Mutating a nanobody against a Streptomyces I36 family protein

The target was a peptidase inhibitor family I36 protein from Streptomyces.

Target sequence: MTSKRSKLSRTLAAVAITACSLFSASSTVAAQAGAPAAWECGEWSFCIYSGAGGTGSRLEMRDGVYDLGGVGGGVLDNNVHSVKNISGDAWCLYDYMGYEGLLTRIQDSYTGPISASIGEKVTSVQAC

Starting nanobody: QVQLQESGGGLVQPGGSLRLSCAASGTDDENPDLGWYRQAPGKERELVASIFRDGDLDYAESVEGRFTISRDNVKNTLYLQMNSLKPEDTAMYYCRDLWTDSWGQGTQVTVSS

Computed backbone of the complex, before any changes:
């Protein structure tokens, strides 16, 4: 003695108004892969860049550099156009090797350009 | 555009004193990083002293203990008090805004021996 039950199956044809195919996706892209990301800078570091907007050759530092002409093939010597300071200290940029000829001081938390007349003279840098 | 004008240079005997002034105008920066530089004939320009927005000071070793940099934020004026002057302090002295790289026209200091 057991009753049986029948099931009702009603499938709603869901019409997907999917319009969304949107396509839309427009975009984005990230092509990340092809280009290096701007403003790369390790935690607690001072970074200088040969290009505007954190691009180009980069040097990441936690200690001073006595002579930029002797590091990385010299590509940043007299060739700094943007900086990023997330080091926790201010950093000074100098015209001559050996931390001589102060040009400017970059405050902690600054990210952005520096004057070309300054960046095109930088030869040494250190926390100050 | 930042404008800087120095004054207070002149002729003084060794051991004497002078005070240089630099009036700053034309900037929205309320507390700029400023410095004094000098250039003697035939020599490269060198830093004499700087004062930063956080109040830190820096002096060239050759002037430390003899020169004092200061500023008056109400008058927007930078000063350099120069004591115990020596013939080797003879130079054109310049005021500079360290961020904009703006320079004054300079004031001559001559310490005659």
């Amino acid at each position: 003695m057991t009753s049986k039950r029948s099931k009702l199956s009603r499938t709603l044809a869901a019409v997907a108004i999917t319009a969304c195919s949107l396509f839309s996706a427009s975009s984005t892209v990230a092509a990340q892969a092809g280009a290096p990301a701007a403003w790369e800078c390790g935690e607690w570091s001072f970074c200088i860049y040969s290009g505007a907007g954190g691009t180009g050759s980069r040097l990441e530092m936690r200690d001073g550099v006595y002579d930029l002409g002797g590091v990385g093939g010299g590509v940043l010597d007299n060739n700094v156009h943007s900086v990023k300071n997330i080091s926790g200290d201010a950093w000074c940029l100098y015209d001559y090797m050996g931390y001589e000829g102060l040009l400017t001081r970059i405050q902690d938390s600054y990210t952005g350009p520096i004057s070309a007349s300054i960046g095109e003279k930088v030869t040494s840098v250190q926390a100050c | 555009q930042v404008q800087l004008q120095e004054s207070g240079g002149g002729l003084v005997q060794p051991g004497g004193s002078l005070r240089l002034s630099c009036a700053a105008s034309g900037t929205d920066d309320e507390n700029p990083d400023l410095g004094w530089y000098r250039q003697a004939p035939g020599k490269e320009r060198e830093l004499v002293a700087s004062i930063f927005r956080d109040g830190d000071l820096d002096y060239a070793e050759s002037v430390e203990g003899r020169f004092t940099i200061s500023r008056d934020n109400v008058k927007n004026t930078l000063y350099l008090q120069m004591n115990s002057l020596k013939p080797e302090d003879t130079a054109m002295y310049y005021c500079r805004d360290l961020w904009t790289d703006s320079w004054g026209q300079g004031t001559q200091v001559t310490v005659s021996s």

Every structure and change in binding described here was computed, not measured.

The first mutant had threonine in place of Trp99, in the binder's CDR3 loop (numbering runs sequentially along each chain). Modeling suggested a large loss of affinity against the starting design, which remained the running best. Tryptophan had rested against the target's Ile106 and Tyr110 while its backbone hydrogen-bonded to Ser115. With threonine, the binder could not be placed reliably, probably because such a small side chain cannot cover that hydrophobic patch.

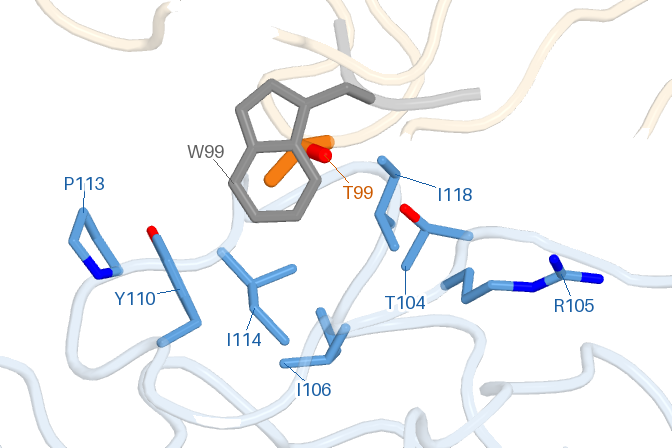
Threonine in place of Trp99, with the old side chain gray, the new one orange, and target residues including Ile106 and Tyr110 blue. Dashes in these pictures mark polar contacts in a single prediction; the text counts only contacts that most of the models share.

In CDR2, tyrosines went in place of both Phe52 and Asp54. Next to the running best, this mutant was predicted to bind far worse. Phe52 had lain against the target's Leu102 and Arg105, and Asp54 had formed a salt bridge with that arginine. No convincing complex emerged. The lost charge or the added bulk could have been responsible, and neither mutation was tested alone.

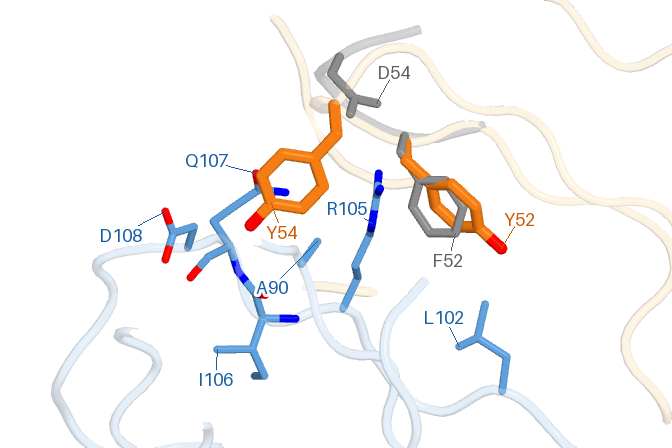
Tyrosines in place of Phe52 and Asp54, overlaid on the earlier pose near target Leu102, Arg105 and Gln107.

Tyrosine in place of Leu98, in CDR3, was predicted to be very detrimental to binding. Leucine had touched the target's Leu102 and Thr104, with a backbone hydrogen bond to the latter. Tyrosine met Tyr110 and Pro113 instead, and the binder's Tyr37, Leu47 and Phe52 all lost hold of target Leu102. The larger ring apparently did not fit where leucine had sat.

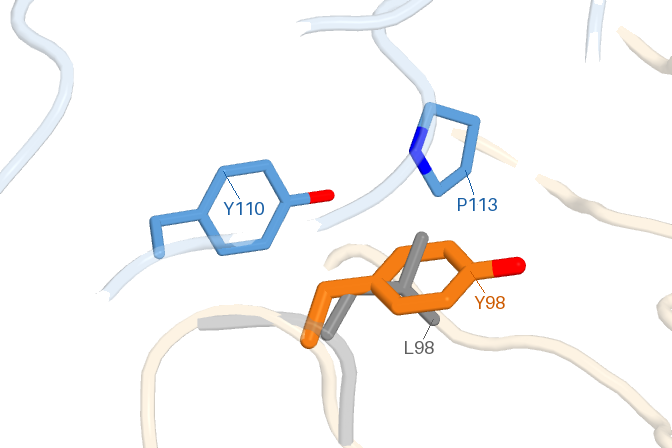
Tyrosine in place of Leu98 near target Tyr110 and Pro113, with the old binder overlaid on the new pose.

For isoleucine in place of Asp56, in CDR2, predicted binding deteriorated sharply. Like Asp54, this aspartate had paired with the target's Arg105, and the mutant found no dependable position on the target. A hydrocarbon side chain cannot balance arginine's positive charge, which may explain the loss.

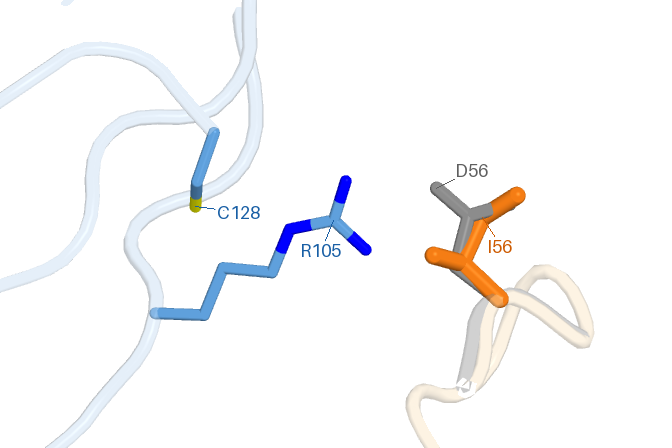
Isoleucine in place of Asp56, overlaid on the earlier pose near target Arg105 and Cys128.

Tyrosine in place of the same Asp56 was expected to weaken binding greatly. How this mutant would sit on the target was uncertain. Tyrosine can hydrogen-bond to an arginine or stack against it, but neither ability seemed to replace the salt bridge to target Arg105.

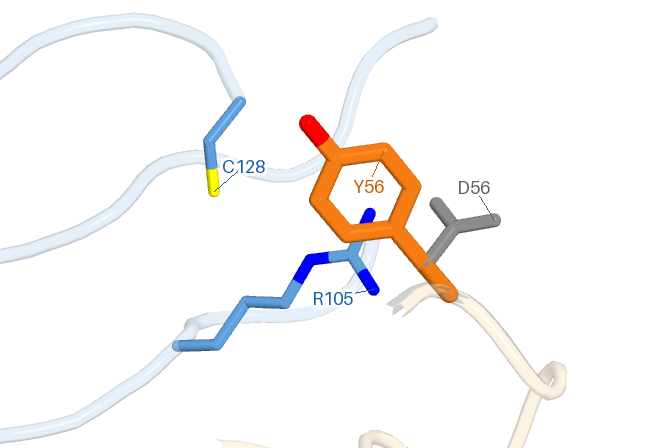
Tyrosine in place of Asp56, overlaid on the earlier pose near target Arg105 and Cys128.

With phenylalanine in place of Asp54 and isoleucine in place of Leu98, modeling suggested that the binder lost much of its affinity. No trustworthy arrangement of the two proteins was found. Phenylalanine removed a charge that had paired with target Arg105, while isoleucine, which branches closer to the backbone than leucine, may have fitted poorly beside target Leu102 and Thr104. Either could have done the damage.

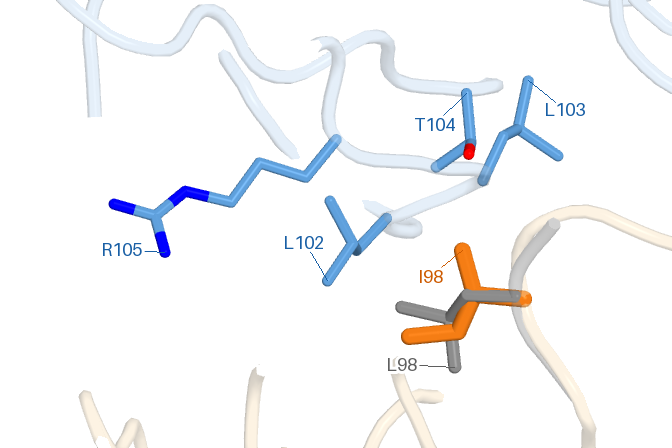
Isoleucine in place of Leu98, overlaid on the earlier pose near target Leu102, Leu103, Thr104 and Arg105.

The next mutant combined threonine in place of Arg53, in CDR2, with phenylalanine in place of Trp99. Compared with the running best, it was predicted to bind worse. Threonine kept arginine's contact with the target's Gln107. Phenylalanine still reached target Tyr110 but gave up Ile106 and the backbone bond to Ser115. Elsewhere, the binder's Tyr37 lost its hydrogen bond to target Leu102, and its Arg96 no longer leaned on target Leu103. A smaller ring may fill tryptophan's site only partly, though the mutations' effects could not be separated.

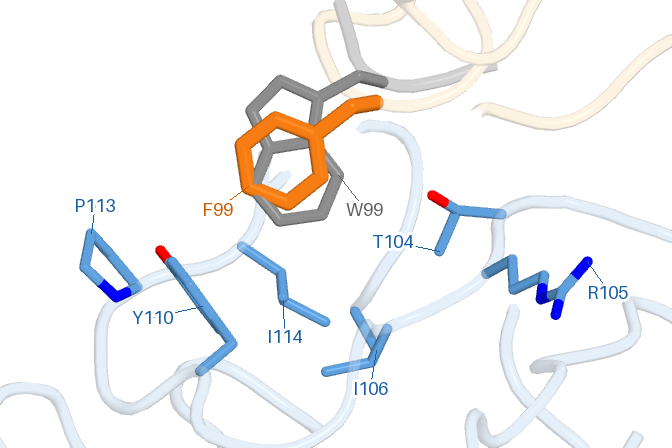
Phenylalanine in place of Trp99, near target Ile106, Tyr110 and Pro113.

Lysine in place of Thr100, in CDR3, was computed to be highly detrimental to binding. Threonine had only grazed the target's Ser115, yet the mutant had no clear binding position. That slight contact did not explain so large an effect, although a long, charged side chain might have disturbed the loop beside Trp99.

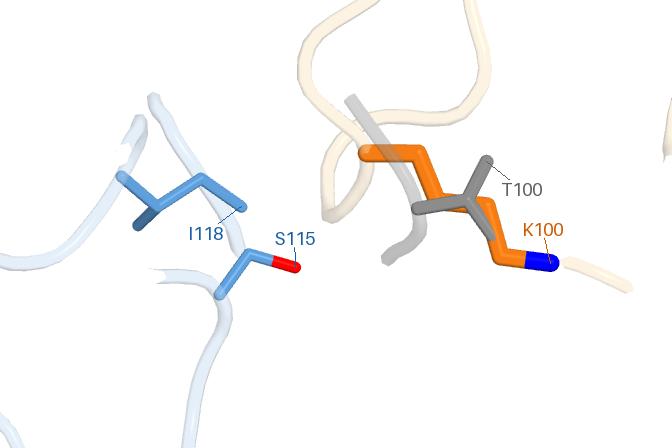
Lysine in place of Thr100, overlaid on the earlier pose near target Ser115 and Ile118.

For phenylalanine in place of Leu98 together with tryptophan in place of Thr100, predicted binding fell steeply. Leucine had nestled against target Leu102 and Thr104, and threonine had brushed Ser115, but the new complex was too uncertain to read contacts from. Two more rings flanking Trp99 may have overcrowded CDR3.

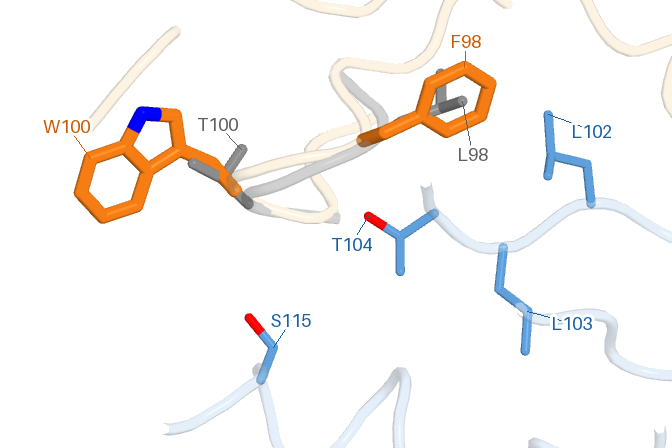
Phenylalanine in place of Leu98 and tryptophan in place of Thr100, overlaid on the earlier pose near target Leu102, Thr104 and Ser115.

Glycine in place of Ser50, in CDR2, was expected to leave binding about as it was. Serine had made only a glancing contact with target Leu102, and glycine made no lasting contact at all. Nearby, the binder's Asp54 settled against target Gln107, and its Asp56 against Arg105. The serine side chain seemed dispensable, but removing it brought no clear gain, so the starting design stayed the running best.

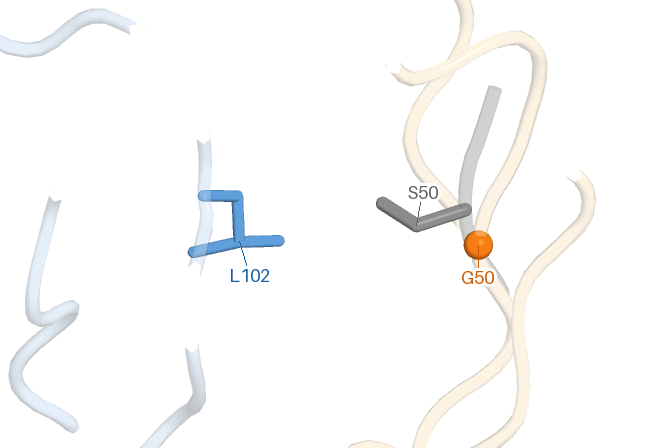
Glycine in place of Ser50, near target Leu102.

With asparagine in place of Asp56 and arginine in place of Leu98, modeling pointed to a severe loss of affinity. The binder had no well-defined place on the target. Asparagine has roughly aspartate's shape but lacks the charge for a salt bridge to target Arg105, while arginine brought a charge to the spot beside the target's hydrophobic Leu102. Both were plausible causes.

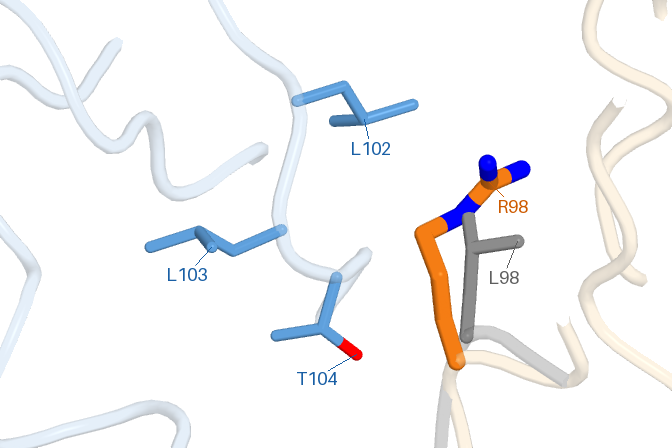
Arginine in place of Leu98, overlaid on the earlier pose near target Leu102, Leu103 and Thr104.

Another CDR3 mutant carried lysines in place of both Arg96 and Leu98. Beside the running best, it was predicted to bind much worse. Arginine had lain against target Leu103 and hydrogen-bonded to its backbone, and leucine had covered Leu102 and Thr104. The double lysine mutant gave no credible complex. Lysine may have been unable to mimic arginine's flat, hydrogen-bonding tip, or its charge may have been unwelcome in leucine's place.

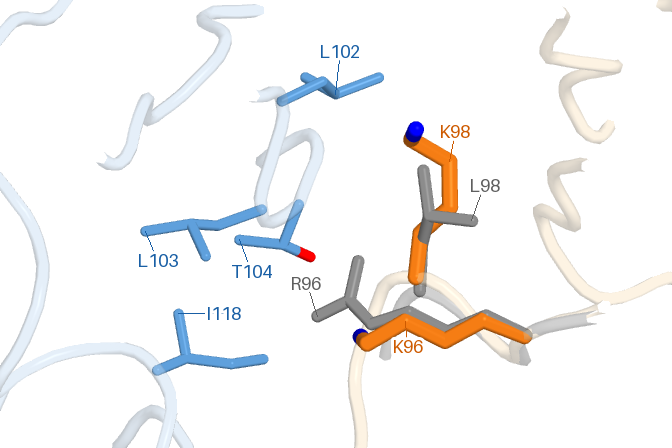
Lysines in place of Arg96 and Leu98, overlaid on the earlier pose near target Leu102, Leu103, Thr104 and Ile118.

Phenylalanine in place of Ser50 was predicted to be very harmful to binding. Serine had just reached target Leu102, whereas this mutant could not be positioned with any certainty. Since glycine had been tolerated here, the trouble was probably the bulk of the ring and not the missing hydroxyl.

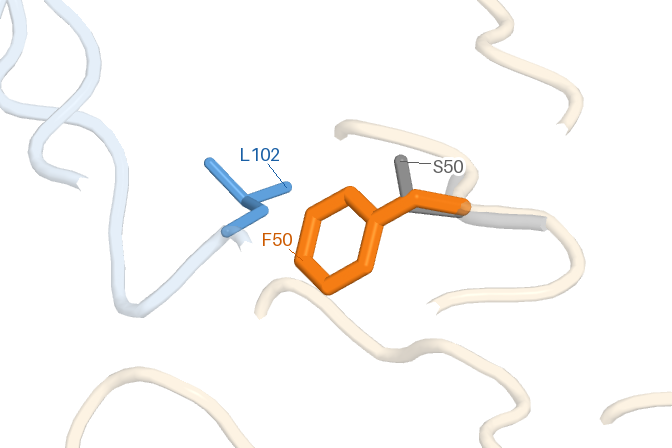
Phenylalanine in place of Ser50, overlaid on the earlier pose near target Leu102.

For valine in place of Leu98, computed binding deteriorated badly. Leucine's contacts with target Leu102 and Thr104 gave way to an unresolved interface. Valine is also hydrophobic, but it is shorter and branches next to the backbone, so this single mutation suggested that reach and shape mattered here as well as hydrophobicity.

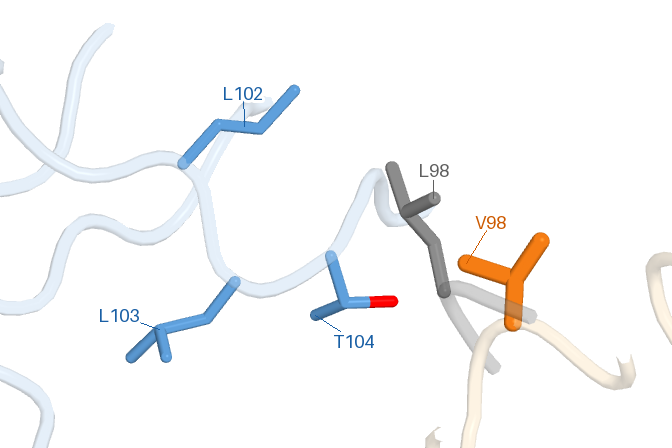
Valine in place of Leu98, near target Leu102, Leu103 and Thr104.

Valine in place of Ser50 was expected to improve binding, and this mutant became the running best, with Val50 carried forward. Like serine, valine only skimmed target Leu102, so the contacts did not account for the gain. A small hydrophobic group may have suited the space beside that leucine, or steadied CDR2, without the crowding suspected for phenylalanine.

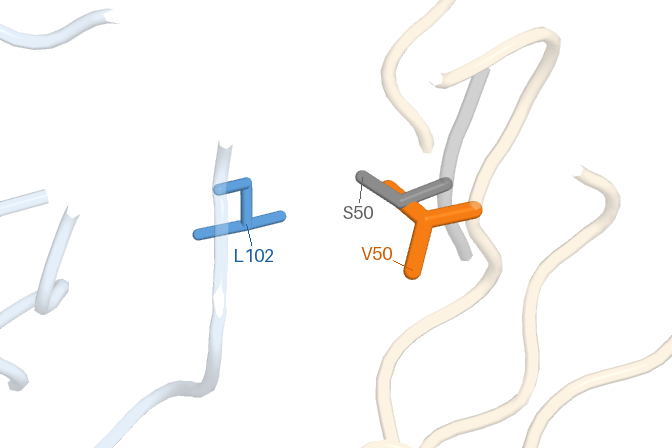
Valine in place of Ser50, near target Leu102.

On that background, serine went in place of Arg53 and phenylalanine in place of Leu98. Modeling suggested a large drop in affinity from the new running best. The binder sat differently on the target, and serine kept no steady contact where arginine had touched Gln107. Phenylalanine left target Leu102 and Thr104 to rest on Tyr110, with a backbone hydrogen bond to Gln107. This echoed tyrosine at position 98 and hinted again that a ring did not fit there, though serine may have contributed.

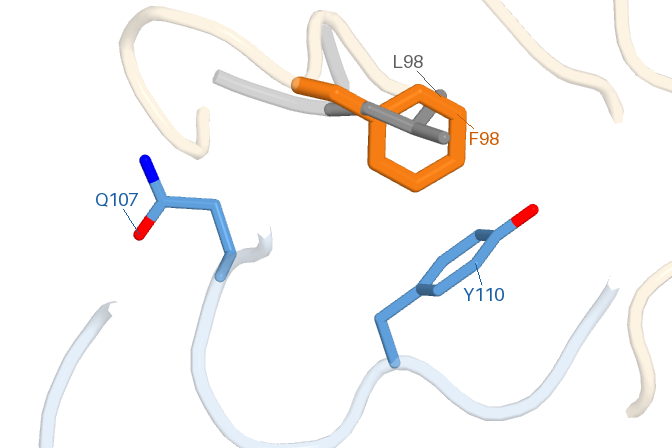
Phenylalanine in place of Leu98 near target Gln107 and Tyr110, with the old binder overlaid on the new pose.

Tryptophan in place of Phe52 was then paired with methionine in place of Leu98. Next to the running best, this mutant was predicted to bind better, and both mutations were kept. Tryptophan preserved phenylalanine's contacts with target Leu102 and Arg105 and added Thr104. Methionine retained the backbone hydrogen bond to Thr104 but lost leucine's close fit against Leu102 and Thr104. The flexible, unbranched methionine may have made room for the larger ring, but neither mutation could be credited alone.

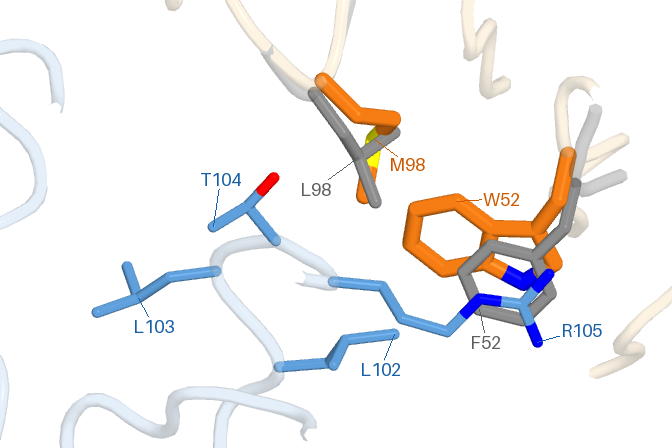
Tryptophan in place of Phe52 and methionine in place of Leu98, near target Leu102, Leu103, Thr104 and Arg105.

The best design overall had valine in place of Ser50, tryptophan in place of Phe52 and methionine in place of Leu98. It was predicted to bind better than the starting nanobody, and its interface was modeled with confidence.

Final nanobody: QVQLQESGGGLVQPGGSLRLSCAASGTDDENPDLGWYRQAPGKERELVAVIWRDGDLDYAESVEGRFTISRDNVKNTLYLQMNSLKPEDTAMYYCRDMWTDSWGQGTQVTVSS

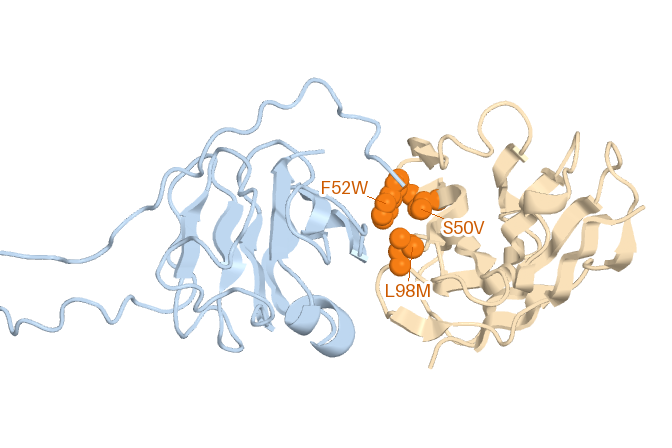
The whole final complex, with the target pale blue, the binder pale orange, and the side chains of Val50, Trp52 and Met98 as orange spheres.

The predictions favored a binder that gripped the target from Leu102 to Gln107, a strand and its flanking loop residues. In CDR2, that meant an aromatic side chain at position 52 against target Leu102 and Arg105, aspartates at 54 and 56 to pair with that arginine, and a small hydrophobic residue at 50. In the final model, the binder's Leu47 also touched target Leu102, its Arg53 lay against Gln107, and its Asp58 formed a salt bridge with Lys4.

In CDR3, the predictions favored Arg96 bonding to the backbone of target Leu103, Trp99 covering Ile106 and Tyr110, and Asp101 meeting Ser117 and Ile118. Position 98 did best when it kept its backbone bond to target Thr104, either as leucine or as methionine alongside Trp52. The predictions argued against shrinking Trp99, removing the charge at 56, or placing phenylalanine at 50, lysine at 100, or tyrosine or valine at 98. Rings at 54 and positive charges at 98 also fared poorly, though they were seen only in combination with other mutations.